The target is a DegV family protein from a marine sediment metagenome.

Target sequence: MAFGSATKAKDMAGEKLPHISINVFPSRGPALAQGFIAQAAARAAASGQDLSQVAQAAHDMMNRVNALAMLDTLYYLAKGGRIPKAAAWAGSLFNIKPILDATDDVRLLDRCRTKKRALQRLLEIMRQRTDGRPVCVNLMHANVPEEAEKLKADILSQFNCPEFYVTDFTPVMGAHTGPGSLGIAFYTEAPAQ

Starting binder: NIEELEREVEDLILELLGFIFKMENERQKRMVIAAAYIAAEVIAKVRKSNLSKEEKERKLEEVKELLREMLKVIPEDDDEKFEEALKRLEELLA

None of these binders has been made or tested, so every structure and binding effect is a prediction.

Q: Does D11→E + L14→Y + E41→F bring about stronger predicted binding than the starting design, our first baseline?

A: No, predicted binding weakens sharply, and the mutant cannot be placed reliably. In the baseline's first helix, D11 forms a salt bridge with target R111, and L14 nestles against target L93, P98 and L108. E41, in the second helix, only grazes the target. Tyrosine may be too bulky at 14, but the mutations cannot be judged separately.

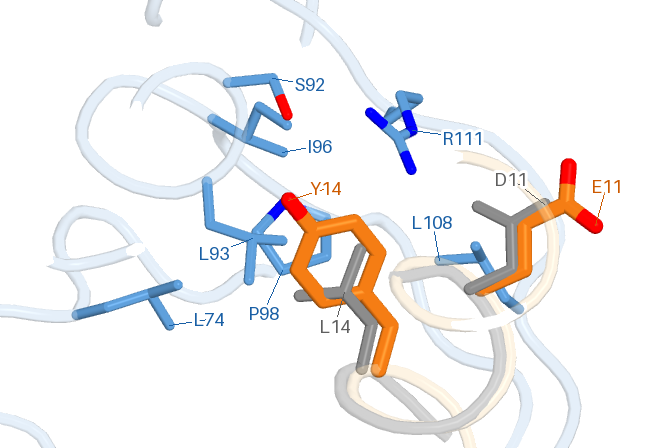
L14→Y and D11→E overlaid on the baseline pose near target L93, P98, L108 and R111, with old side chains gray, new ones orange and target residues blue. The close-ups each come from a single predicted structure, whose polar contacts are dashed; the description keeps to bonds found in a majority of the models.

Q: Up, down or flat: how does E26→P + A34→L + A44→L affect predicted binding?

A: Flat, so the baseline stays. In the binder's second helix, proline at 26 still touches target V172 but loses glutamate's hydrogen bond to target H176. The new L44 rests on target A88, while L34 only brushes target I83. Small gains and losses may cancel.

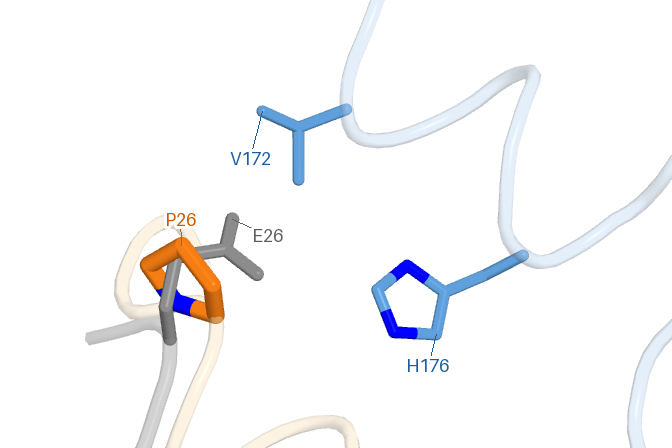
E26→P beside target V172 and H176.

Q: Is G18→D + I33→V + I43→V predicted to be a stronger binder than the baseline?

A: No, far weaker, with no dependable pose. Binder G18 lies close to target L100 and V106, I33 leans on target L77 and H176, and I43 makes no lasting contact. A charge beside those greasy residues at 18 could be costly, as could a shorter side chain at 33.

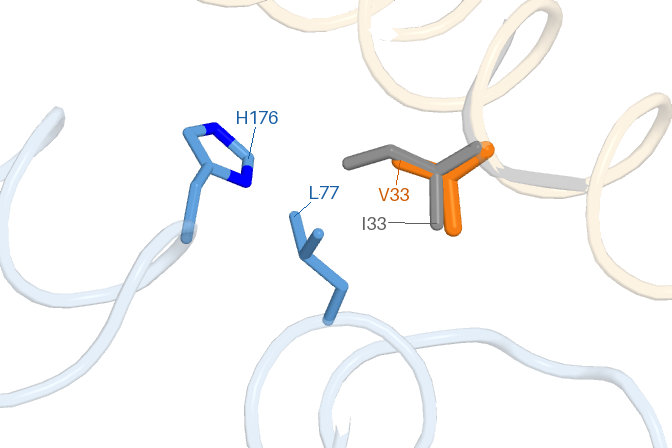
I33→V overlaid on the baseline pose beside target L77 and H176.

Q: How does the E15→D mutant bind in the model, compared with the baseline?

A: Much more weakly, and its position becomes uncertain. Binder E15 lies along a target strand, touching R107 and L108 and hydrogen bonding to the L108 backbone. Aspartate keeps the charge but is a carbon shorter, so it probably offers this strand too little reach and nonpolar surface.

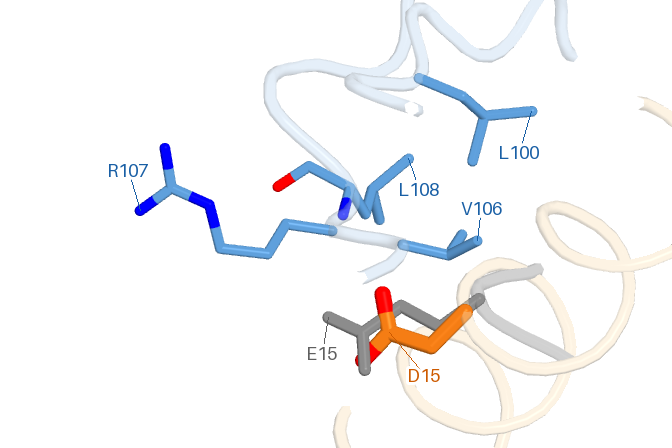
E15→D overlaid on the baseline pose near target V106, R107 and L108.

Q: Does F19→M strengthen predicted binding?

A: No, predicted binding weakens. Methionine touches target V106 just as phenylalanine does. Nearby, binder K22 loses contact with target A102, while binder I20 gains one with target T177. A flat ring may cover V106 better than a flexible chain, though the contacts leave this unsettled.

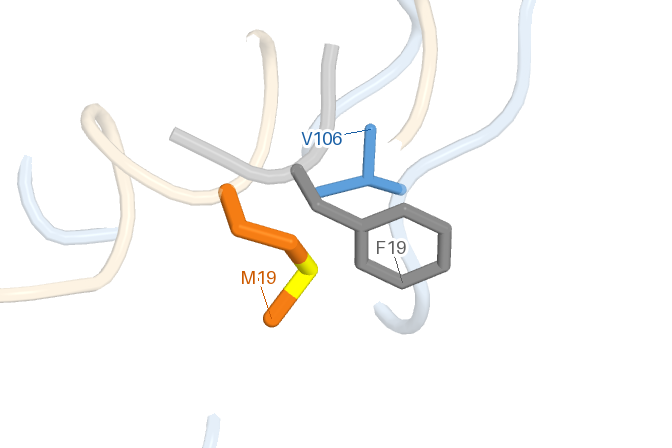
F19→M beside target V106.

Q: Up, down or flat: where does D11→R send predicted binding?

A: Far down, with no trustworthy pose. Binder D11 touches target L108 and pairs with the positive target R111. Arginine would turn that attraction into repulsion, in a spot where binder R7 already brings positive charge close.

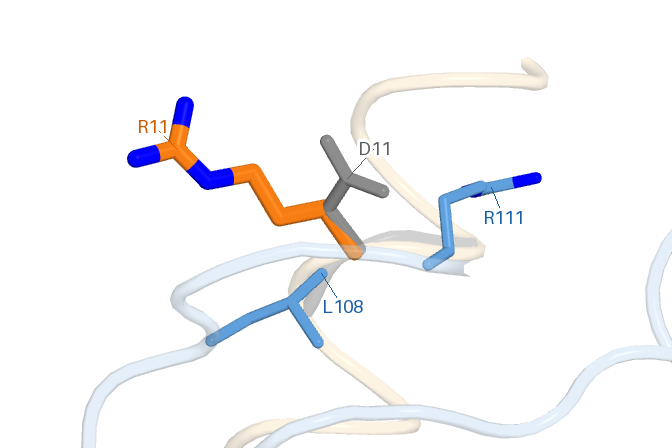
D11→R overlaid on the baseline pose beside target L108 and R111.

Q: Is G18→W expected to be a stronger binder than the baseline?

A: No, far weaker, and no reliable complex emerges. Even without a side chain, binder G18 skims target L100 and V106. Tryptophan, the largest residue, would likely wedge the first helix away from the target.

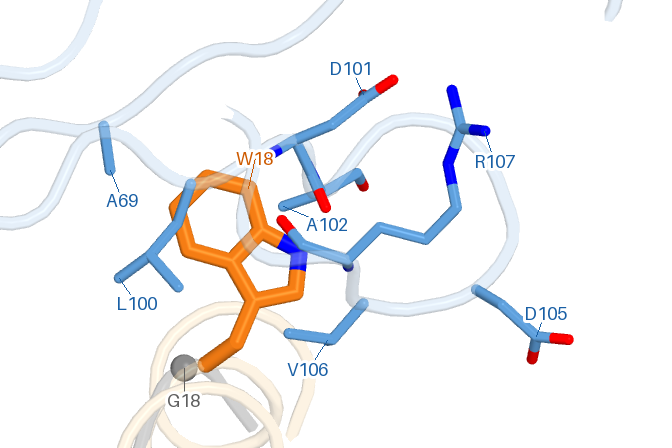
G18→W overlaid on the baseline pose near target L100, A102 and V106.

Q: How does the modelled binding of G18→I compare with the baseline's?

A: It is weaker, again without a dependable pose, though the drop is smaller than with tryptophan. Isoleucine matches the hydrophobic character of target L100 and V106, so the likely obstacle is space. Glycine seems to let the helix lie close.

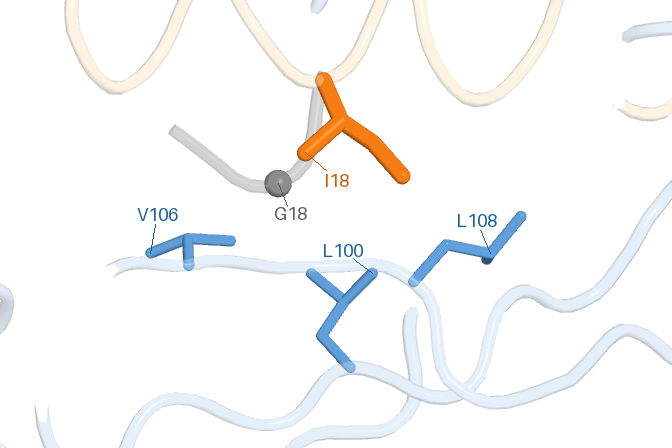
G18→I near target L100, V106 and L108.

Q: Does F21→Y + A40→M + E41→S bring about stronger predicted binding?

A: No, predicted binding falls steeply and the pose is uncertain. Binder F21 fills a largely hydrophobic pocket of target L32, A69, L71, F169, M173 and T177, where an added hydroxyl could be hard to bury. Methionine may also crowd target W89, which binder A40 touches, whereas E41 is peripheral. No single mutation can be blamed.

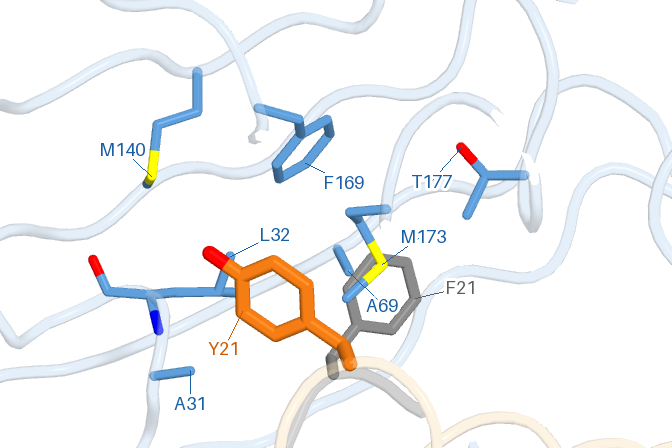
F21→Y overlaid on the baseline pose among target L32, A69, F169, M173 and T177.

Q: Up, down or flat: what does E10→P do to predicted binding?

A: Down, by a wide margin, with no reliable placement. Binder E10 hydrogen bonds to target S92, touches target L93 and forms a salt bridge with target R111. Proline can make neither polar interaction, and it probably kinks the first helix too.

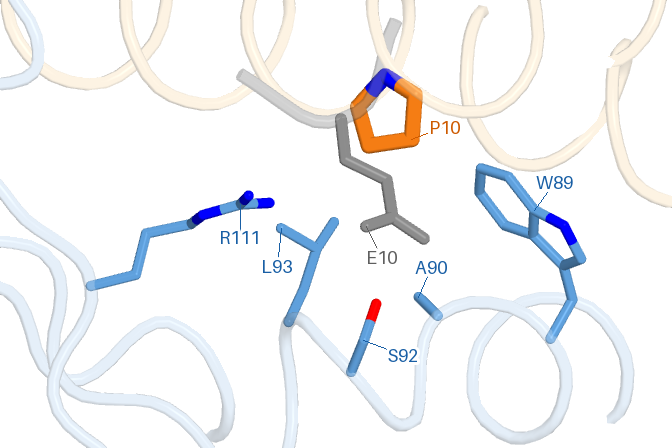
E10→P near target S92, L93 and R111.

Q: Is L17→R a stronger predicted binder than the baseline?

A: No, much weaker, and the model finds no convincing pose. Binder L17 rests on L77 of a target helix. Arginine would push a long, charged side chain into this oily patch, probably with nothing to offset the charge.

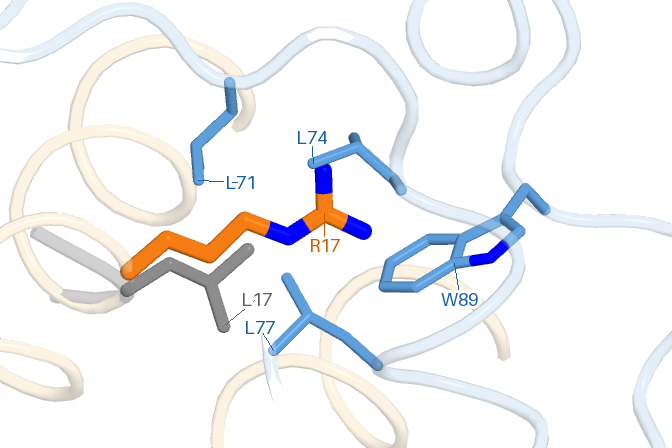
L17→R overlaid on the baseline pose near target L71, L74, L77 and W89.

Q: How does F19→Y bind in the model, relative to the baseline?

A: More tightly, and it becomes the new baseline. Tyrosine keeps the ring against target V106, adds contact with target D105 and hydrogen bonds to the V106 backbone. Together with the methionine result, this suggests that the loop suits a ring, especially one carrying a hydrogen bond donor.

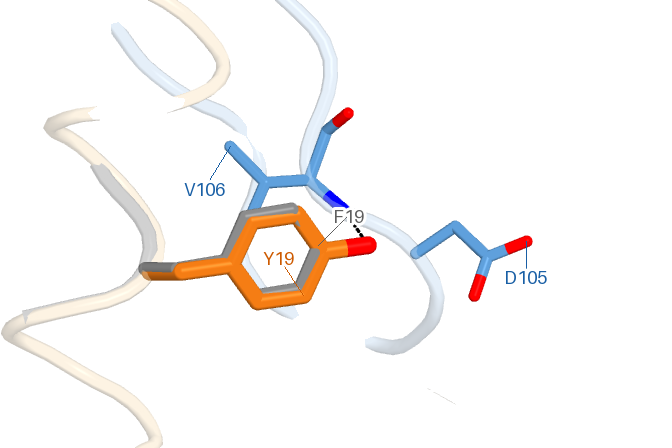
F19→Y beside target D105 and V106, with the earlier binder overlaid on the new pose.

Q: Does K29→M, added to F19→Y, strengthen predicted binding?

A: Yes, predicted binding strengthens, and the mutation is kept. In the binder's second helix, lysine touches target H176, while methionine reaches target V172 as well. An uncharged chain plausibly suits this partly hydrophobic helix face. Elsewhere, binder L17, I20 and A36 gain contacts with target L74, T177 and W89 respectively, while binder Y37 loses one with target A78.

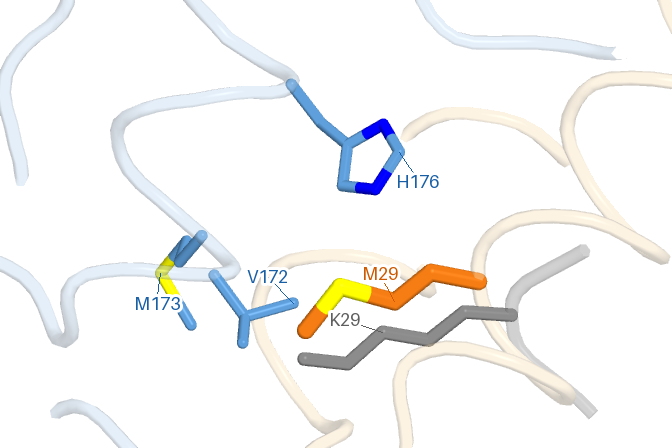
K29→M beside target V172, M173 and H176.

Q: Up, down or flat: how does P75→I affect predicted binding?

A: Flat, and the mutation is not kept. Position 75, in the binder's third helix, only brushes target D105 with either side chain. A salt bridge appears between binder E90 and target R82, but brings no clear predicted benefit.

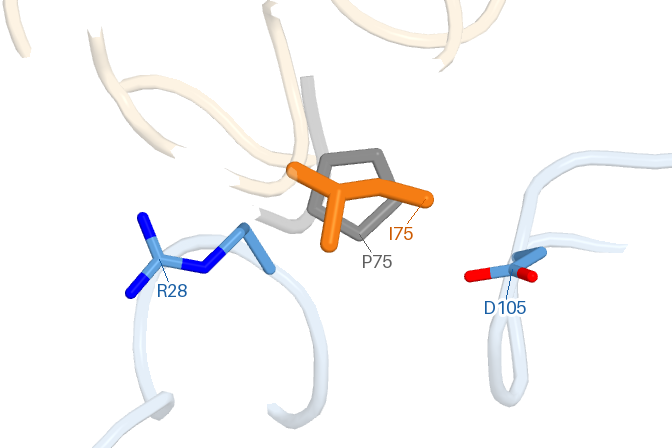
P75→I near target R28 and D105.

Q: Is E15→I + E26→D + R30→E predicted to be a stronger binder than the baseline?

A: Yes, stronger, and all three are kept. Binder I15 gives up glutamate's backbone hydrogen bond and its contact with target R107, but lies against target V106 and L108, offering nonpolar surface that aspartate lacks. Binder D26 retains the V172 contact and the hydrogen bond to target H176. Binder R30 only grazes target G80, R82 and H176, whereas E30 settles against H176 and may avoid repulsion from R82. Binder F21 loses a contact with target L100. The gain cannot be assigned to any one mutation.

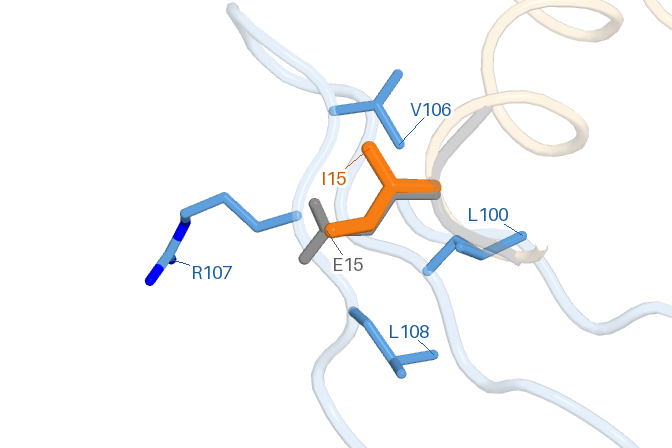
E15→I near target L100, V106, R107 and L108.

This mutant is the best design overall, carrying E15→I + F19→Y + E26→D + K29→M + R30→E. Its interface is modelled with confidence, and it is predicted to bind far better than the start.

Final binder: NIEELEREVEDLILILLGYIFKMENDRQMEMVIAAAYIAAEVIAKVRKSNLSKEEKERKLEEVKELLREMLKVIPEDDDEKFEEALKRLEELLA

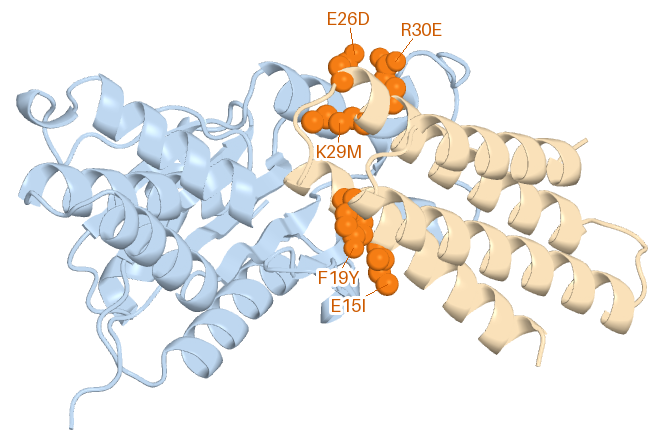
The final complex, with the target pale blue, the binder pale orange and side chains that differ from the start as orange spheres.

The predictions favor a binder whose first helix lays a hydrophobic face on the target: L14 against target L93, P98 and L108, L17 against target L74 and L77, and F21 in the pocket around target F169 and M173. They favor glycine at binder position 18, acidic residues at 10 and 11 facing target R111, and tyrosine at 19 to cover target V106 and bond to its backbone.

On the second helix, they favor methionine at 29 against target V172 and H176, with binder I33 on target L77 and binder A36, Y37 and A40 around target W89. Isoleucine at 15 and acidic residues at 26 and 30 are favored as a set. The changes to avoid, by these predictions, are bulk at 18, positive charge at 11 or 17, proline at 10, aspartate at 15 and methionine at 19.